Designing an antibody against an acetyltransferase

The target is an acetyltransferase with this sequence: MSTVEPNVILRGGPSTYLSEEQRICHVERLDEKLKLPRGDRYEHFEPTAESEVHEGVALRVFTWTGATQFAE

The starting antibody Fv, numbered sequentially along each chain, is: VH: QVQLVQSGAEVKKPGASVKVSCKASGYISTLIYLHWVRQAPGQGLEWMGRIYPGDGDTKYAPRLQDRVTMTRDTSTSTVYMELSSLRSEDTAVYYCARPLGVDDPSIEVWGQGTTVTVSS VL: DVVMTQSPLSLPVTLGQPASISCKSSQSLLDDDGDNYLNWFQQRPGQSPRRLIYKASRRDSGVPDRFSGSGSGTDFTLKISRVEAEDVGVYYCMQNYGSTPTFGQGTRLEIK

Structure prediction before any mutation:
Amino acid sequence: MSTVEPNVILRGGPSTYLSEEQRICHVERLDEKLKLPRGDRYEHFEPTAESEVHEGVALRVFTWTGATQFAE
Amino acid sequence: QVQLVQSGAEVKKPGASVKVSCKASGYISTLIYLHWVRQAPGQGLEWMGRIYPGDGDTKYAPRLQDRVTMTRDTSTSTVYMELSSLRSEDTAVYYCARPLGVDDPSIEVWGQGTTVTVSS
Amino acid sequence: DVVMTQSPLSLPVTLGQPASISCKSSQSLLDDDGDNYLNWFQQRPGQSPRRLIYKASRRDSGVPDRFSGSGSGTDFTLKISRVEAEDVGVYYCMQNYGSTPTFGQGTRLEIK
Repeated sequence: MSTVEPNVILRGGPSTYLSEEQRICHVERLDEKLKLPRGDRYEHFEPTAESEVHEGVALRVFTWTGATQFAE
Repeated sequence: QVQLVQSGAEVKKPGASVKVSCKASGYISTLIYLHWVRQAPGQGLEWMGRIYPGDGDTKYAPRLQDRVTMTRDTSTSTVYMELSSLRSEDTAVYYCARPLGVDDPSIEVWGQGTTVTVSS
Repeated sequence: DVVMTQSPLSLPVTLGQPASISCKSSQSLLDDDGDNYLNWFQQRPGQSPRRLIYKASRRDSGVPDRFSGSGSGTDFTLKISRVEAEDVGVYYCMQNYGSTPTFGQGTRLEIK
């Protein structure tokens, strides 16, 4: 089993209630768009060429690009 | 390593309630839903609902929504599933489960299961 | 709700022979990016389910390459190219495109 470590920081988008710590996450596919399910919608984040260092760990920046809704 | 450890087996009478806990360890993200899925003896898998531990947002299966409540305790990285007005058909193994990464909304990591027996 | 229908529900197979399981959804699971939100799980006797395939065709780490997933939209297939004794168990498809994930009924694979 692979060790799961944070490798991404999410920037932009909804959710002013999320702290920077909450935006740090693990993403399995770093070269694909992230579609994060939230409530009744997907939040879309695209990988960028940017990285940030947080506590000695390099995190790839993903930038919010919009949302799509689930069908009910 | 991500692990989900559930509370122990329960024996209940019809009409009672049961509350099952699921404690996460290892990588913990507030961006990942935690799901509850149950399986009656010899039967298939039934999704019960999910909770977003970051803000406590929940969605329940329509068949169960008037009897199920999911909550979380962020200080202990624990979520709870409570099922009320128990019936014999609620006898099942109850699993908590979640994705591994935030980009995969499917279920990959499963708890060990909690057997709940409802007998008259 | 999205209804997931599996066939067959019981699948006896001779060791070393191929097996194929169908899963059909009542609604398309394909999004605008071309991703299909369809998963396959294996449950061996007495164990928790284990995911084999996600996004219709992506094999999880550690899953033997004799397992493959295919299909798009509403029709999906799990194939085992050469069935081994350890493959005995129940196989479930699950959709996670909508807000309410749903499972197929399960297909019991047995060695005859």

Every structure and binding effect here is a computer prediction, not a measurement.

Does heavy-chain G101T/P105N improve affinity for the target? Yes, predicted affinity improves, and this mutant becomes the running best. Glycine only grazes target H26, whereas threonine has a side chain to rest against it. The asparagine keeps proline's contact with target P37. A few contacts elsewhere disappear, so the new packing may outweigh them, though neither substitution can be credited alone.

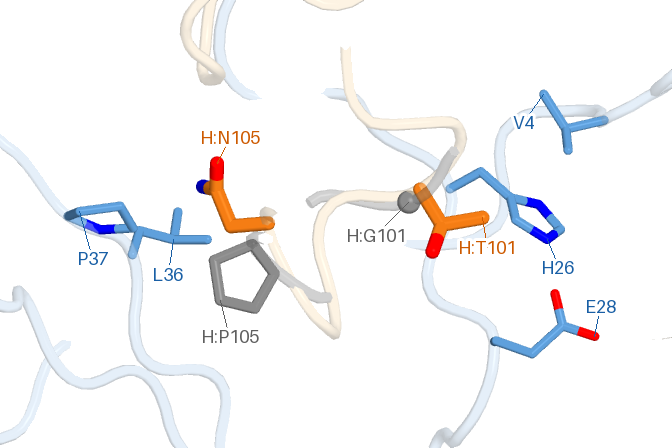
Heavy-chain G101T/P105N near target H26, E28 and P37, with old side chains in gray, new ones in orange and target residues in blue. Each close-up shows one of several predicted models, with close polar atoms joined by dashes; the description keeps to bonds found in a majority of the models.

How does heavy-chain Y33R/Y52F/L100F with light-chain R58K fare against the running best? It is predicted to fare worse. Heavy-chain R33 still meets target P37 but lacks tyrosine's hydrogen bond to the target G39 backbone. Light-chain K58, despite keeping its charge, loses the salt bridge to target E32. Either loss could contribute.

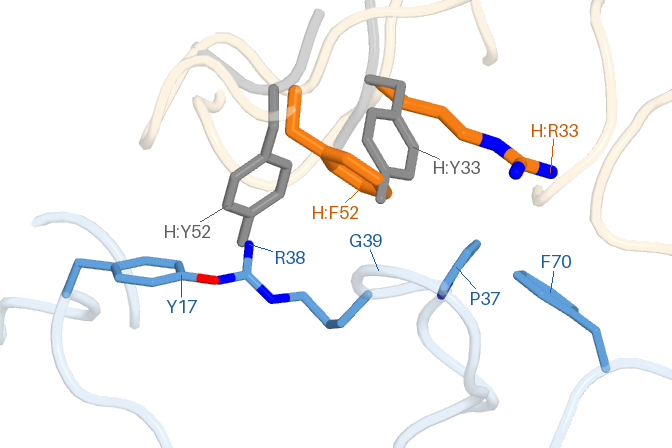
Heavy-chain Y33R/Y52F near target P37, R38 and G39.

Is heavy-chain Y52H with light-chain D35G affinity-enhancing, affinity-reducing or neutral? Affinity-reducing, by prediction. Histidine lies against target R38 as tyrosine did, but glycine has no carboxylate to pair with target K35. Light-chain Y37 also loses its hydrogen bond to that lysine, which suggests that the surrounding polar network suffers.

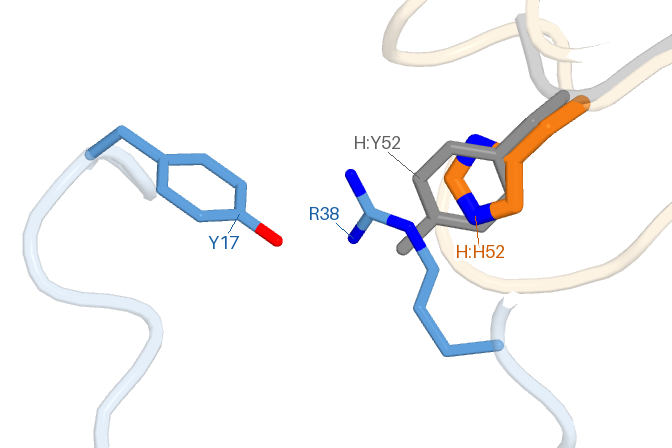
Heavy-chain Y52H beside target Y17 and R38.

Does heavy-chain L31V/L100F raise affinity? No, predicted affinity is about steady, and the running best stays. The shorter valine gives up contact with target C25, while phenylalanine touches target S2 and V4 just as leucine did. The larger ring finds no new partner.

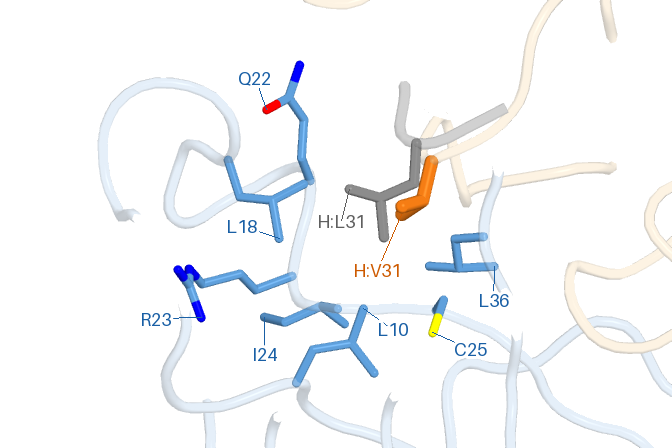
Heavy-chain L31V among target L18, Q22, C25 and L36.

How does heavy-chain I28T/L100F/T101G/N105P compare with the running best? Its computed binding is worse. Restoring the original glycine and proline comes with a loss of packing against target H26, and heavy-chain Y27 and V102 both lose hydrogen bonds to that residue's backbone. This time the phenylalanine also leaves target S2 and V4. A looser hold on this stretch is a plausible cause.

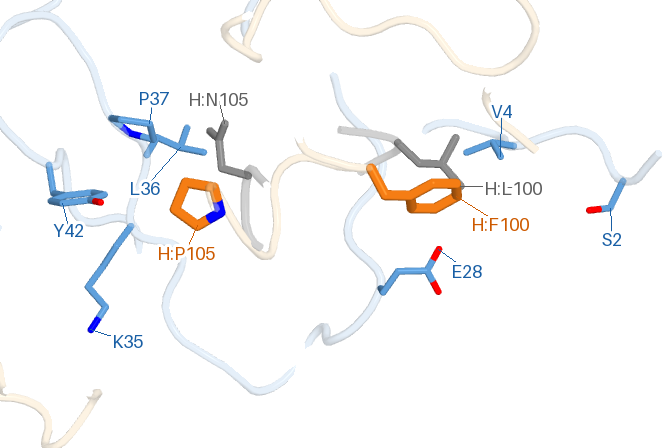
Heavy-chain L100F/N105P with target S2, V4 and P37.

Where does heavy-chain N105D with light-chain D35M fall: enhancing, reducing or neutral? It reduces predicted affinity. The new aspartate retains contact with target P37, but uncharged methionine cannot form the salt bridge to target K35. Light-chain D33 also loses its bridge to target K33, again pointing to the lysine patch.

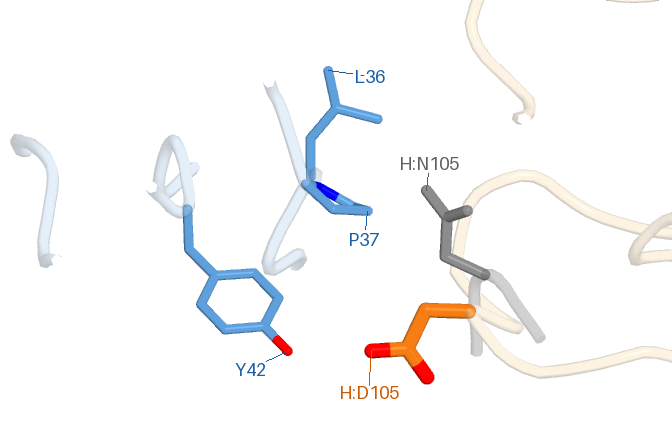
Heavy-chain N105D near target L36, P37 and Y42.

Does heavy-chain Y27I/S29V/T101Q with light-chain D33W strengthen binding? No, predicted affinity drops sharply. In the running best, heavy-chain Y27 and T101 hold target H26, while light-chain D33 pairs with target K33 and K35. The mutant cannot be placed reliably on the target, so its contacts are unknown, although tryptophan cannot supply those charge pairs.

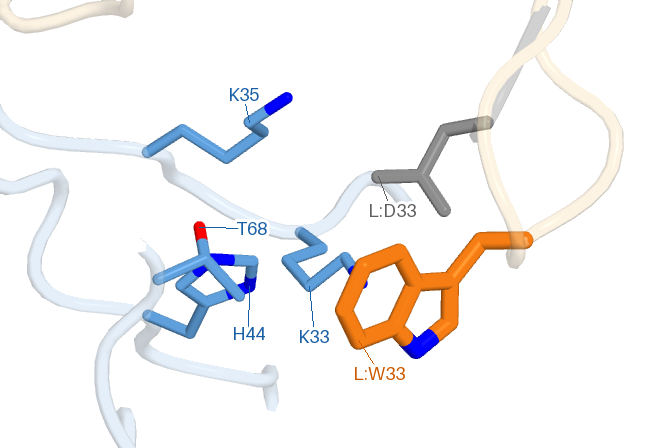
Light-chain D33W with target K33, K35, H44 and T68.

How does heavy-chain Y33D with light-chain S99R fare? It fares better in the prediction and becomes the running best. Heavy-chain position 33 gives up its packing against target P37 and its hydrogen bond to the target G39 backbone. The light-chain arginine takes over both and also lies against target F70, which serine only brushed. Its long side chain, tipped with hydrogen-bond donors, appears to let one chain inherit the other's job.

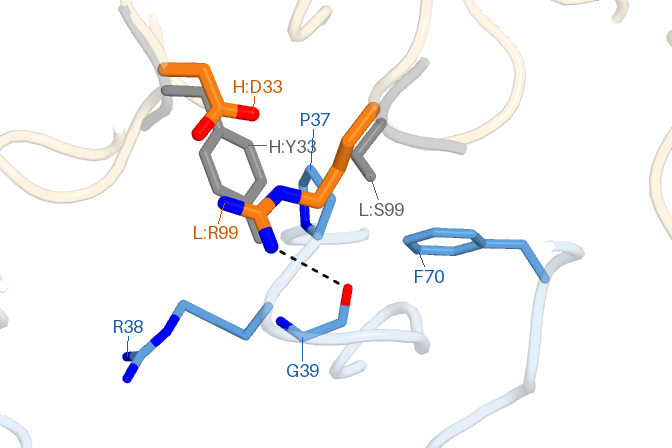
Light-chain S99R and heavy-chain Y33D around target P37, G39 and F70.

Is heavy-chain T30S/V102Y/D103H with light-chain D33Y enhancing, reducing or neutral? It is computed to be affinity-reducing. The antibody shifts, and the larger side chains find new partners, with light-chain Y33 reaching target H44 and T65. However, that position's salt bridges to target K33 and K35 vanish, as does the backbone bond from heavy-chain position 102 to target H26. The new contacts apparently do not compensate.

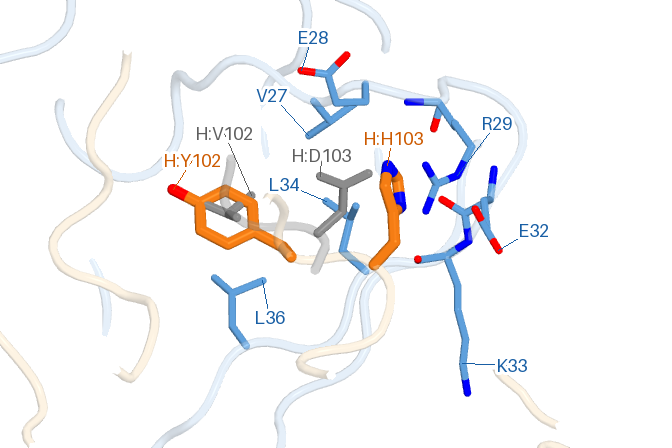
Heavy-chain V102Y/D103H near target V27, R29, E32, L34 and L36.

Does heavy-chain G54T/P99N/E108D with light-chain L30Q improve affinity? Yes, predicted affinity improves, and all four substitutions join the running best. The threonine only skims target Y17 and Q22, and the other three make no stable contact. Heavy-chain V102 gains target L36 as heavy-chain L31 loses it. These contacts do not readily explain the gain, which may involve loop shape.

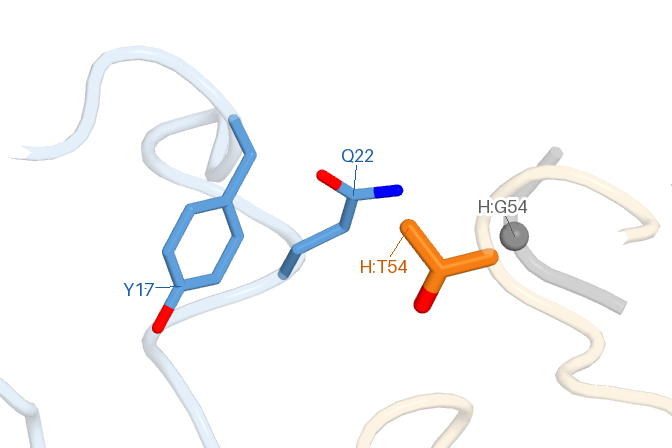
Heavy-chain G54T near target Y17 and Q22.

How does heavy-chain I28T/I32V/D33F with light-chain R99I measure up? It is predicted to fare far worse. Phenylalanine picks up target P37 while the shorter valine lets go of it. Light-chain I99 keeps target F70, but it misses P37, and its nonpolar side chain cannot bond to the G39 backbone. Several hydrogen bonds gained elsewhere do not rescue the mutant.

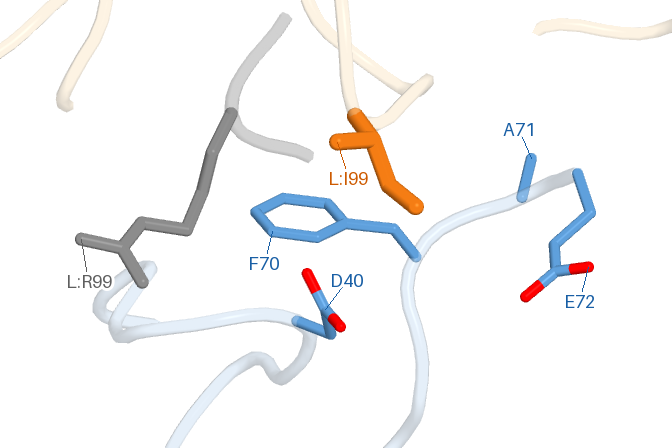
Light-chain R99I near target D40 and F70, with the old binder laid onto the new pose.

Would heavy-chain L31P/D33Y/T54N/N105P enhance affinity, reduce it or leave it alone? It greatly reduces modelled affinity. The restored tyrosine regains target P37 and G39, and the asparagine bonds to target Q22. Meanwhile, heavy-chain T101 and V102 lose their contacts with target H26. The two prolines may restrict the loops unfavorably, though their effect is not isolated.

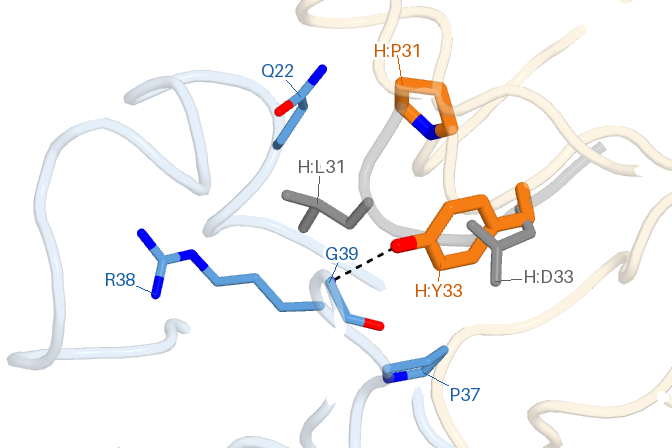
Heavy-chain L31P/D33Y near target Q22, P37 and G39, with the old binder laid onto the new pose.

Does heavy-chain T101R with light-chain R58L/Y97L/R99Y tighten binding? No, predicted affinity falls steeply. The heavy-chain arginine adds a hydrogen bond to target S2, but each light-chain substitution gives something up. Position 58 loses its salt bridge to target E32, position 97 its aromatic packing with target Y42 and F70, and position 99 its hydrogen bond to target G39.

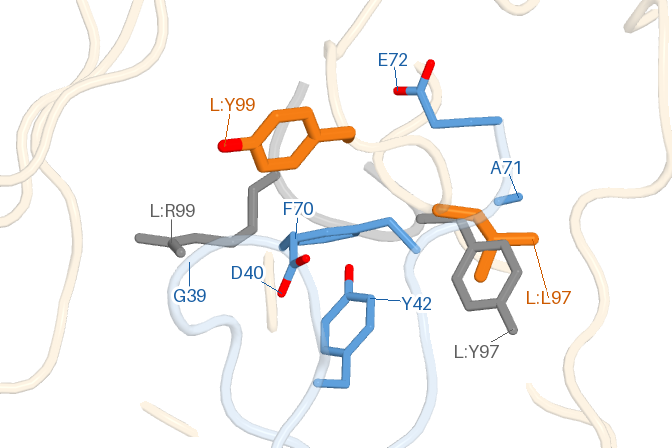
Light-chain Y97L/R99Y near target G39, Y42 and F70, with the old binder laid onto the new pose.

How does light-chain R99I/T100L fare against the running best? Far worse, according to the prediction. Isoleucine again keeps only target F70, and leucine loses threonine's faint contact with target E72. Light-chain Y37, Y97 and G98 all release target Y42, so the damage seems to spread beyond the substituted positions.

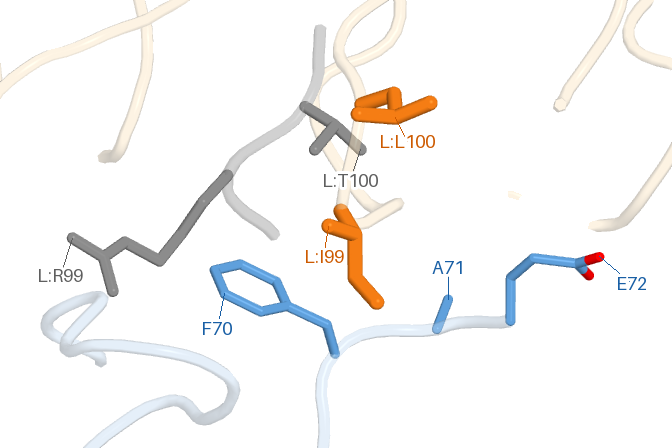
Light-chain R99I/T100L near target F70, A71 and E72, with the old binder laid onto the new pose.

Which category fits heavy-chain T30V/N105D with light-chain D35E/G98T? Strongly affinity-reducing, as computed. Valine gains packing with target Q22, and aspartate keeps target P37. The longer glutamate, however, loses the bridge to target K35 and sits near the like charge of target E32. Threonine also forfeits glycine's backbone hydrogen bond to target Y42. At light-chain position 35, reach may matter as well as charge.

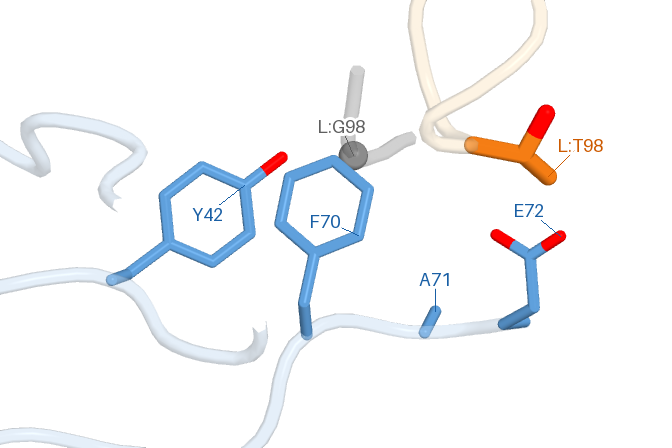
Light-chain G98T beside target Y42, F70, A71 and E72.

Does heavy-chain L31F with light-chain R99K improve affinity? No, predicted affinity drops a long way. Phenylalanine nestles among target L10, L18 and L36, extending leucine's contact with L18. Lysine keeps target F70 but loses P37 and the G39 hydrogen bond, suggesting that positive charge alone cannot replace arginine's broad, flat tip.

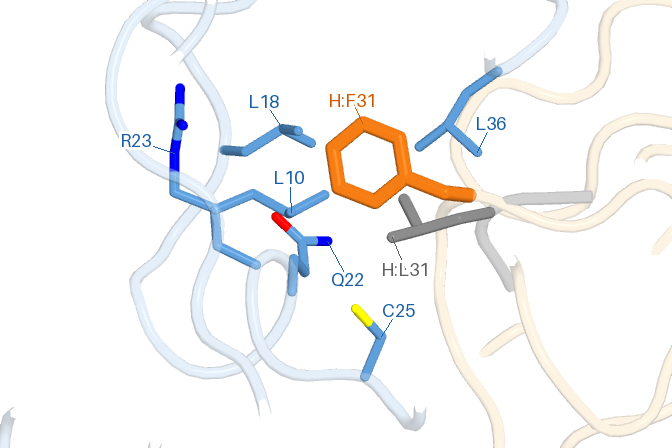
Heavy-chain L31F among target L10, L18 and L36.

How does light-chain S61G/G98P compare? It is predicted to fare worse. Position 61 has no stable target contact in either form. Proline preserves the backbone bond to target Y42 and adds packing with Y42 and F70, although light-chain Y37 loses its own contact with Y42. The contacts offer no clear reason for the decline.

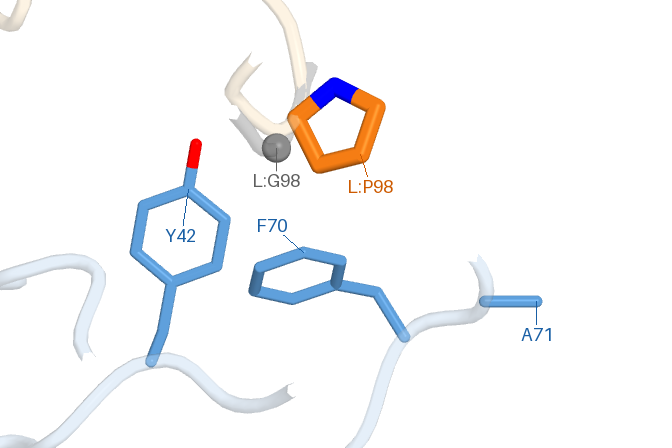
Light-chain G98P beside target Y42, F70 and A71.

The overall best carries heavy-chain Y33D/G54T/P99N/G101T/P105N/E108D and light-chain L30Q/S99R. It is predicted to bind far better than the starting antibody, with a confidently modelled interface.

Its sequence is: VH: QVQLVQSGAEVKKPGASVKVSCKASGYISTLIDLHWVRQAPGQGLEWMGRIYPTDGDTKYAPRLQDRVTMTRDTSTSTVYMELSSLRSEDTAVYYCARNLTVDDNSIDVWGQGTTVTVSS VL: DVVMTQSPLSLPVTLGQPASISCKSSQSLQDDDGDNYLNWFQQRPGQSPRRLIYKASRRDSGVPDRFSGSGSGTDFTLKISRVEAEDVGVYYCMQNYGRTPTFGQGTRLEIK

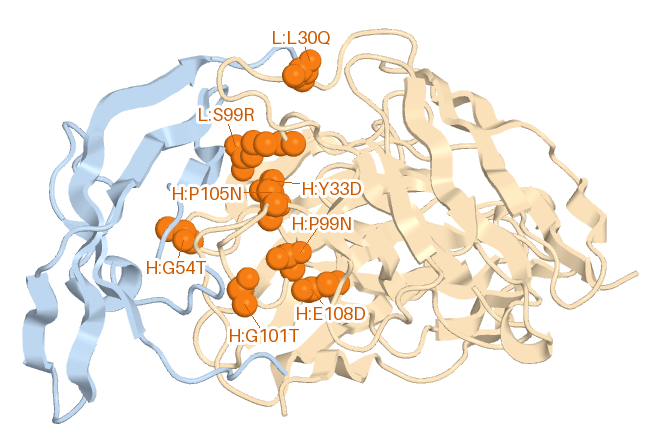
The whole final complex, with the target in pale blue, the binder in pale orange and side chains that differ from the start as orange spheres.

On the light chain, the predictions favor short acidic side chains facing the target's lysines. Light-chain D31, D33 and D35 surround target K35, helped by a hydrogen bond from light-chain Y37, while light-chain R58 pairs with target E32. They also favor aromatic light-chain Y97 and small G98 beside target Y42, and an arginine at light-chain position 99 that spans target P37, G39 and F70.

On the heavy chain, the favored arrangement has T101 against target H26, compact hydrophobic V102 bonded backbone to backbone with that histidine, D103 accepting hydrogen bonds from the backbone of target E28 and R29, and N105 against target P37.

The predictions argue against removing light-chain D33, removing or lengthening light-chain D35, replacing light-chain R99 even with lysine, or loosening the hold on target H26. Because the substitutions come in groups, these preferences are inferences. Across the mutants, keeping these polar contacts in place appears to matter more than adding bulk to touch more surface.